Q: A proline sits within a strand at the binding site of our target, the AgmX/PglI C-terminal domain-containing protein from Nannocystis.

The target sequence, possibly a single domain, is: MLLTTIVTATTPARAGDGSLEKDEIRKVVKTHIQEIRSCYNEGLSRKPTMAGKLTVDFEIAAGGEVSSSQIQQGSTLADPKVEGCVAAAVQSWKFPAPTGGSVHVSYPFEFAPG

The starting design, a 65-residue minibinder, is: QIPEKIKKKAKKFLKRVKKEFKKKKKEGEEIEFDEPELYLFPDEENGKRYQYIYALLIIKKPKKQ

Predicted starting complex, target first:
């Protein structure tokens, strides 16, 4: 409902039809991986045995910005503060502009103390 | 170098994720996998020797309309 009202002011983006090379996505994630580590370290300071998987679902808009970022249901890390930290970090990332529209990415992370 | 124990954990994680996404692919989702990347961080702030983050890139494309 809200999205359709905003889009009428500009040329509509092609949702989900975009293409971006996997290597380009991986490079951006790799560049920012310390942000994800920082989120997990905050969790470790509260629970030193914290471990599990979380999956971030995010959309790369046609301009390369992240238009949505959220944690996929079923994550086993089970710590809302770390989950929010990771989703917010990904929300701030910038990617190369996809061709032909936006790209949806599902990116699982598994965390384990050594 | 990455300890062998850690490499084995990464392989197990990769197998589990691949199984889950193969199921989704049979259900009509287009899913592309990439090689998992292993990130090992010495935990100097907490005194632990290793922290690991296993990441696997998965790109979902919308189903054809």
């Amino acid at each position: 409902m809200l999205l359709t009202t905003i889009v009428t002011a500009t040329t509509p983006a092609r949702a989900g039809d975009g293409s971006l090379e996997k290597d380009e996505i991986r490079k951006v994630v790799k560049t920012h991986i310390q942000e994800i580590r920082s989120c997990y370290n905050e969790g470790l300071s509260r629970k030193p045995t914290m471990a599990g998987k979380l999956t971030v679902d995010f959309e790369i808009a046609a301009g390369g910005e992240v238009s949505s970022s959220q944690i996929q249901q079923g994550s086993t890390l089970a710590d809302p503060k770390v989950e929010g930290c990771v989703a917010a970090a990904v929300q701030s990332w910038k990617f190369p502009a996809p061709t032909g529209g936006s790209v949806h990415v599902s990116y699982p992370f598994e965390f384990a103390p050594g | 170098q990455i300890p062998e124990k850690i490499k084995k954990k990464a392989k197990k994680f990769l197998k589990r994720v691949k199984k889950e996404f193969k199921k989704k692919k049979k259900e009509g989702e287009e899913i592309e996998f990439d090689e998992p990347e292993l990130y090992l961080f010495p935990d100097e702030e907490n005194g632990k020797r290793y922290q690991y983050i296993y990441a696997l890139l998965i790109i979902k494309k919308p189903k054809k309309q």

How do they fit together?

A: That proline is the target's P108. The binder pairs its backbone with this strand, lays its helix across the proline, and also reaches the target's helical residues, including I33 and R37. All structures and outcomes here are computed, with each effect judged by comparing predicted interfaces. Every mutant is built on the current lead and compared with it.

Q: What happens with F13Y, F41V and D43S?

A: Predicted binding is reduced, and the starting design stays. Binder F13, in the helix, originally rests against target K53, P108 and E110. Strand residue F41 covers target I33, Q34 and R37, while loop residue D43 only grazes the target. The mutant cannot be placed reliably, so its contacts are unknown and no single change can be blamed.

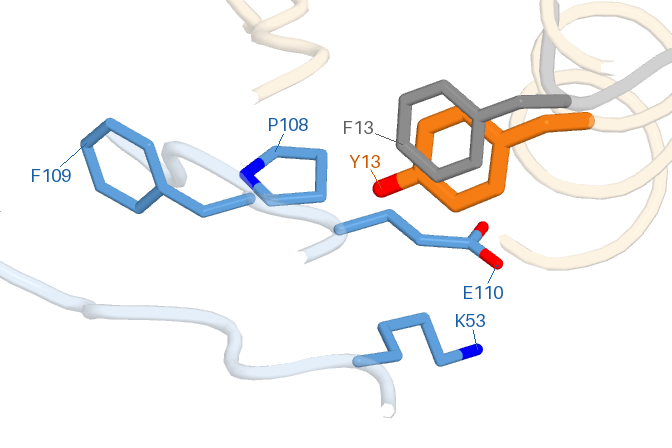
F13Y near target K53, P108 and E110, with the old side chain gray, the new one orange and target residues blue. Dashes in these pictures mark polar contacts in a single prediction; only those that persist from model to model count as bonds in the text.

Q: What about Y39F with E45K?

A: Predicted affinity increases, making this the current lead. Either ring at binder strand position 39 lies against target K30 and I33, and loop position 45 has no lasting contact before or after. The contacts do not explain the gain.

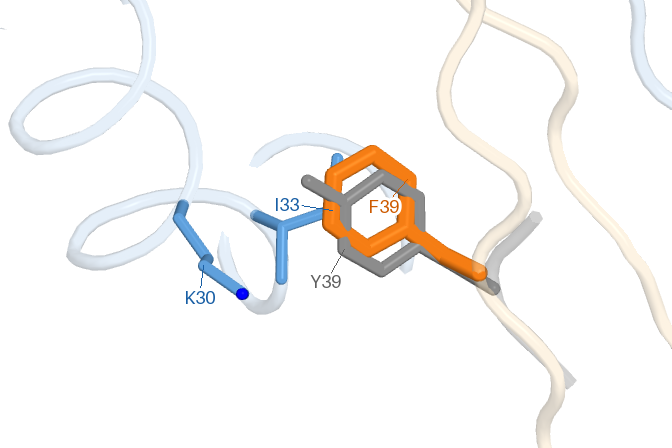
Y39F beside target K30 and I33.

Q: And Y54F with L56M?

A: This is a better predicted binder, and both changes are kept. They lie in the binder's pairing strand, where position 54 still bonds to the backbone of target E110 and leans on that residue, and position 56 still bonds to the backbone of P108. With the same contacts throughout, the cause is unclear.

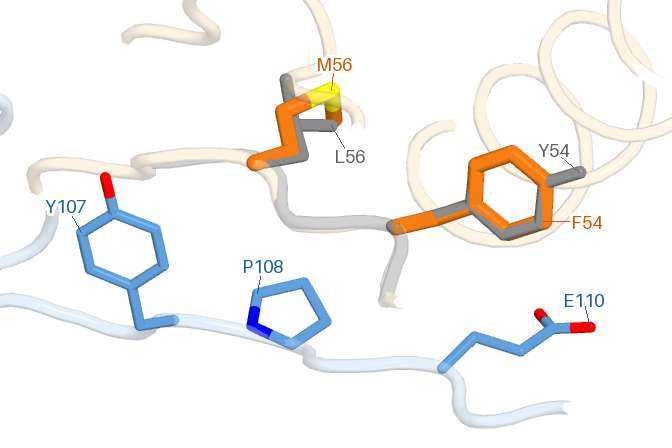
Y54F and L56M along target Y107, P108 and E110.

Q: How do F39Y and K60R fare?

A: Predicted binding is improved, and both carry forward. The restored binder Y39 keeps the same neighbors. Strand residue R60 retains the lysine's backbone pairing with target H104, but also lies against H104 and hydrogen-bonds to S106. Arginine's broad, donor-rich tip plausibly supplies the benefit, although it is not tested alone.

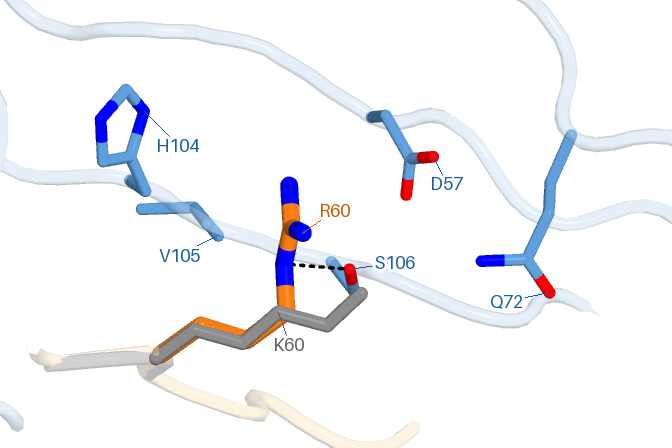
K60R near target H104 and S106.

Q: What do Y52F and I58T do?

A: Predicted affinity decreases sharply, so neither is kept. Both binder strand positions hold their backbone bonds, and F52 adds contact with target A112. However, I58 touches target S106 and P108, whereas T58 touches only S106. Binder F13 and V17 also leave P108 as F21 moves onto it. A smaller, polar residue at 58 may unsettle the nonpolar cluster around the proline.

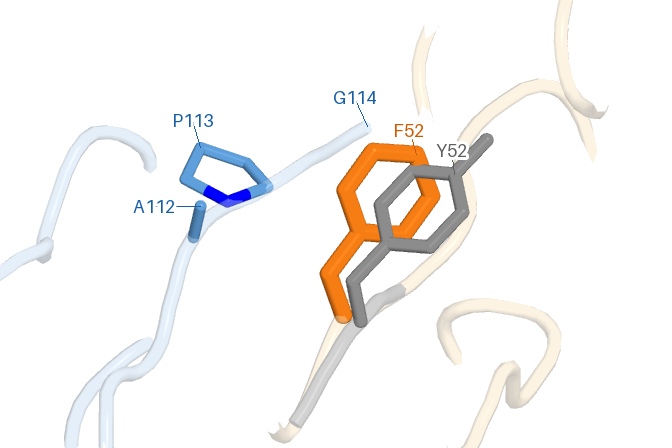
Y52F beside target A112, P113 and G114.

Q: What comes of F13Y, R16E and Y50F?

A: The result is a much poorer predicted binder, which is dropped. Binder Y13 trades nonpolar contact with target P108 for a hydrogen bond to its backbone. Also in the helix, R16E replaces a salt bridge to target E110 with one to K53, leaving like charges close at E110. Strand position 50 still pairs with target G114. Repulsion and a hydroxyl in a nonpolar patch are both plausible costs.

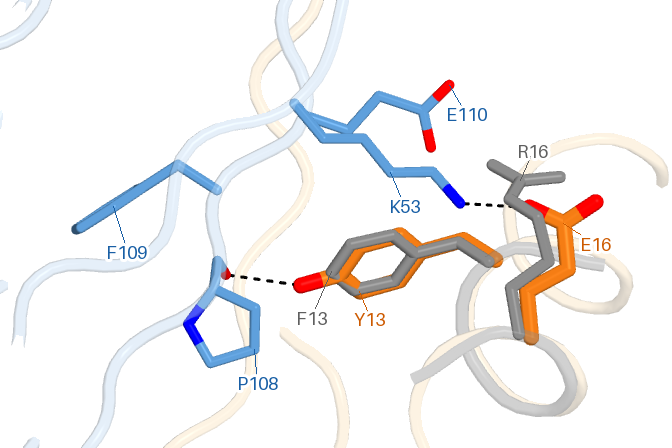
F13Y and R16E near target K53, P108 and E110.

Q: How about D34G with Q51L?

A: Predicted affinity increases, giving a new current lead. The binder's loop loses the salt bridge from D34 to target R26. In the pairing strand, Q51 gives up hydrogen bonds to target R37 and N41, and L51 settles against Y40, L44 and P113. Leucine suits those largely nonpolar neighbors, though glycine may also help the loop, as binder F33 gains a backbone hydrogen bond to target K22.

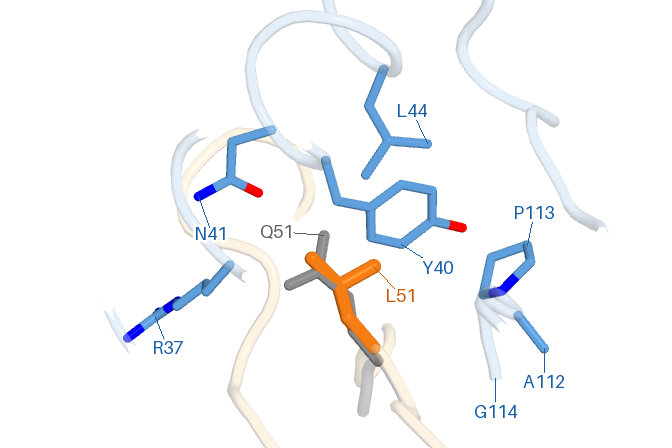
Q51L among target R37, Y40, N41, L44 and P113.

Q: And Y39L together with L51Q?

A: Predicted binding is reduced, and the current lead stands. Binder L39 still reaches target I33 but misses K30, which the ring contacts. Q51 recovers its hydrogen bond to target N41 and stays beside Y40, yet loses L44 and P113. Both changes give up nonpolar contact, so either could be responsible.

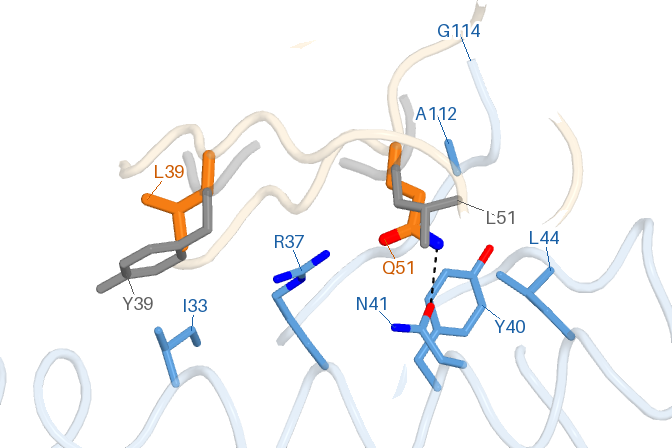
Y39L and L51Q near target I33, Y40, N41 and L44.

Q: What is the effect of K5S, E20H and I53R?

A: Predicted affinity decreases greatly, and all are discarded. Binder I53, in the pairing strand, nestles against target R37, F109 and F111. R53 instead meets Y40 and F111, bringing positive charge into an aromatic patch near R37, which is probably costly. In the binder's helix, E20H swaps a salt bridge to target K53 for a hydrogen bond to Q72, and K5S removes a marginal contact with G114.

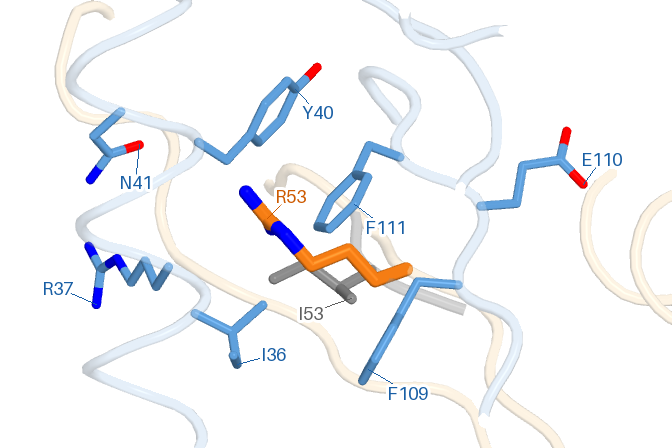
I53R among target R37, Y40, F109 and F111.

Q: What about E37K and E44Q?

A: Predicted binding is essentially unchanged, so the current lead stays. Binder strand residue K37 loses the glutamate's hydrogen bond to target Y107 and sits near the like charge of R26. Loop residue Q44 loses a salt bridge to target R37. These polar contacts seem to contribute little.

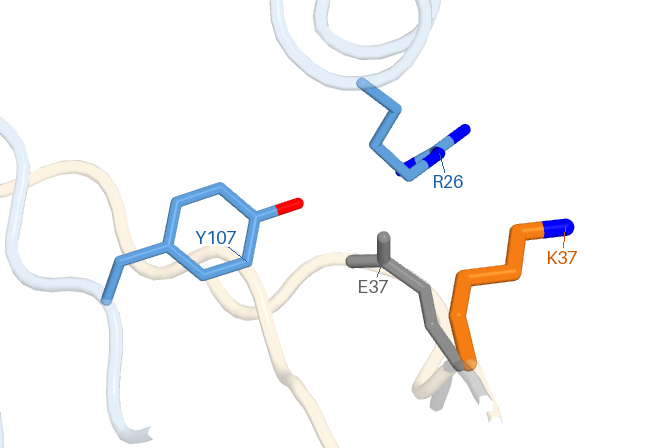
E37K near target R26 and Y107.

Q: How does M56G with R60K turn out?

A: It is a far poorer predicted binder and is set aside. Binder G56 still pairs with target P108, but glycine's flexibility tends to weaken strands. K60 stays against target H104 while losing the hydrogen bond to S106. The binder's F13 and E20 also lose target K53, suggesting that the disturbance spreads to the helix.

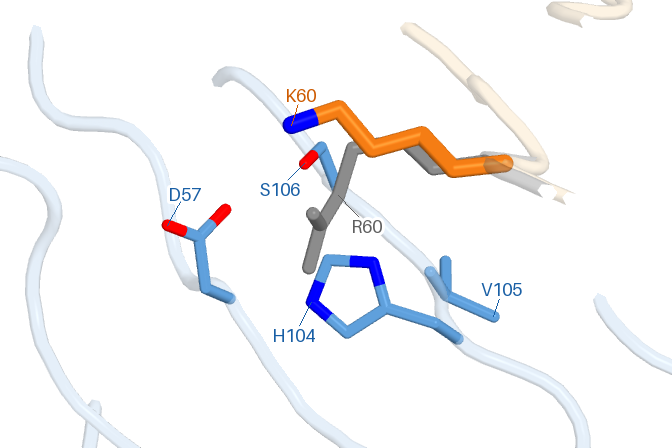
R60K near target H104 and S106.

Q: And E20A with F54N?

A: Predicted affinity decreases, and neither change is adopted. Binder A20 cannot form the salt bridge to target K53. N54 preserves backbone pairing with target E110, but offers a hydrogen bond where the ring lay against it. That bond apparently cannot make up for the combined losses.

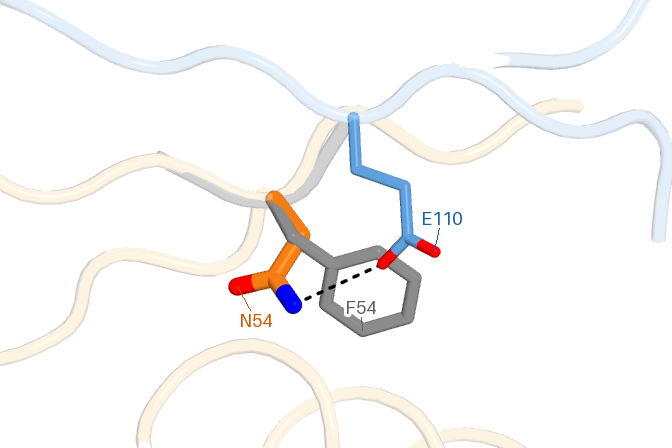
F54N beside target E110.

Q: What happens with K23E and L51N?

A: Predicted binding is improved, and this becomes the current lead. Binder helix position 23 has no persistent target contact either way. N51 leaves target Y40 and L44, keeps P113, and adds a hydrogen bond to the backbone of G114. Leucine and asparagine both reach P113 while glutamine does not, so fit may matter more here than polarity.

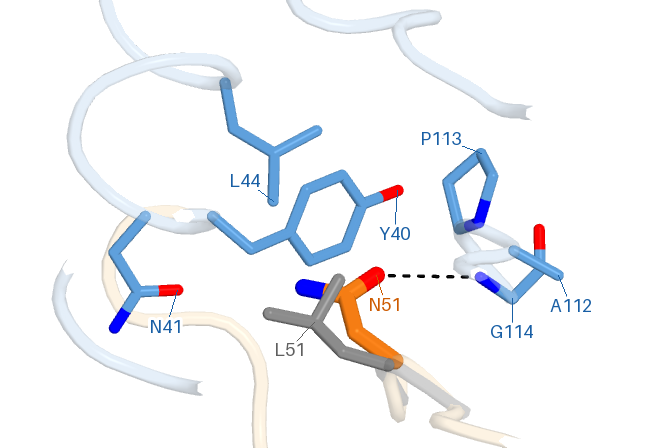
L51N near target Y40, L44, P113 and G114.

Q: What do K9R, A10N and L40A bring?

A: They give a better predicted binder and are all retained. None of these binder positions has a stable target contact beforehand, and helix position 10 and strand position 40 still have none. R9 reaches from the helix to form a salt bridge with target E110 and touch A112. That is the most direct explanation, though binder F41 and N51 also gain contact with target Y40 and L44, respectively.

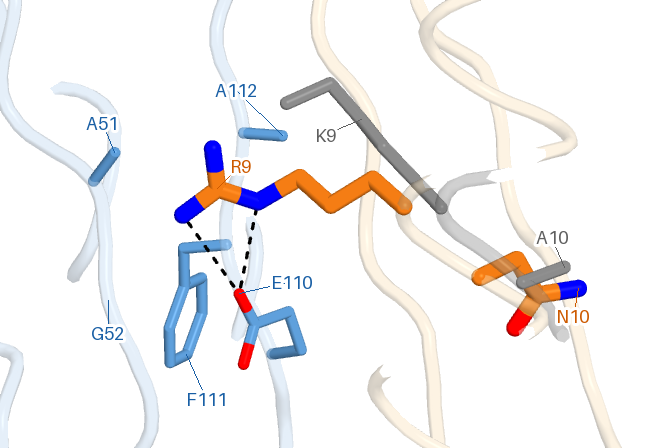
K9R and A10N near target E110 and A112.

Q: What about E37A with Y52Q?

A: Predicted binding is greatly reduced, so both are rejected. Binder A37 loses target Y107. Q52 keeps its backbone bond to target A112 but loses contact with G114, and binder R9 comes away from E110 and A112. Since the mutant containing E37K also loses Y107 with little effect, removal of the ring at 52 is the likelier cause.

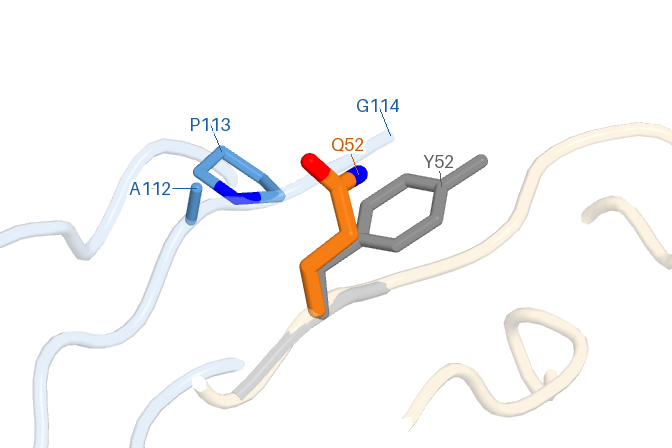
Y52Q beside target A112, P113 and G114.

Q: How do F41P and I53V fare?

A: Predicted affinity decreases steeply, and the current lead holds. Binder F41 lies against target R37 and Y40, whereas P41 only brushes R37, and neighboring P42 loses its backbone hydrogen bond there. Proline, lacking an amide hydrogen, may distort this strand. The shorter V53 touches target F109 and F111 but loses isoleucine's contacts with I36 and R37.

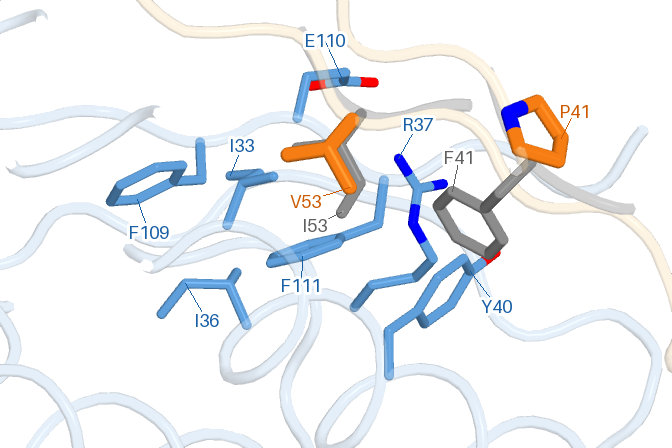
F41P and I53V near target I36, R37, Y40, F109 and F111.

Q: And E32Q with E44S?

A: Predicted binding is about the same, and the changes are not kept. Binder strand position 32 only skims target K22 in either form. S44 loses the glutamate's contact and hydrogen bond with target N41, again suggesting that this loop side chain matters little.

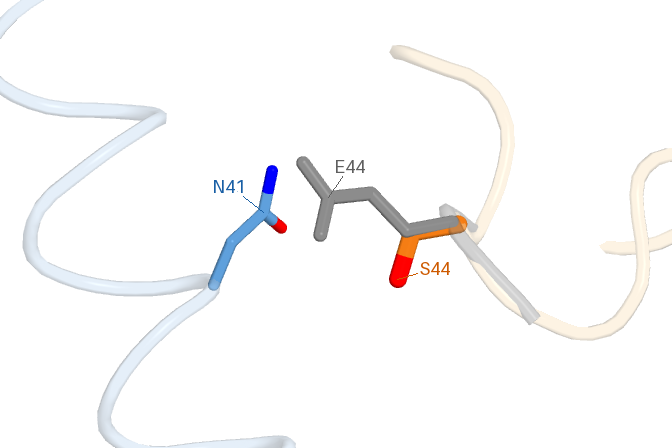
E44S near target N41.

Q: Which design comes out best overall?

A: The mutant that adds K9R, A10N and L40A, a far better predicted binder than the start, with a confidently modelled interface. It also carries K23E, D34G, E45K, Q51N, Y54F, L56M and K60R.

Its sequence is: QIPEKIKKRNKKFLKRVKKEFKEKKKEGEEIEFGEPELYAFPDEKNGKRYNYIFAMLIIRKPKKQ

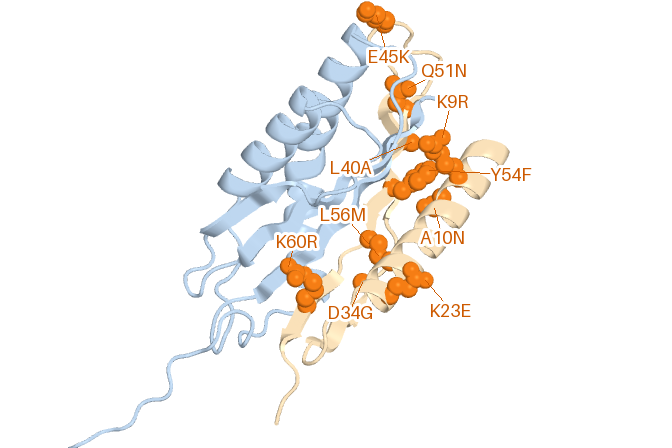
The final complex, with the target pale blue, the binder pale orange and side chains that differ from the start as orange spheres.

Q: What does this target want from a binder?

A: The predictions favor backbone pairing from binder positions 50, 52, 54, 56, 58 and 60 along the target's stretch from G114 back to H104. Nonpolar side chains surround that pairing: F13, V17, F21 and I58 at target P108, I53 by I36 and F111, and L57 and I59 by I25. Rings are favored at binder positions 39, 41 and 54, and tyrosine at 52.

Among polar groups, the predictions favor arginine at binder 9 for target E110, glutamate at 20 for K53, asparagine at 51 for G114, and arginine at 60 for S106. Binder positions 32, 37 and 44 appear tolerant.

They disfavor glycine at binder 56, proline at 41, tyrosine at 13, a charged or shorter residue at 53, threonine at 58, and negative charge near target E110. Because every mutant combines changes, each of these preferences remains an inference.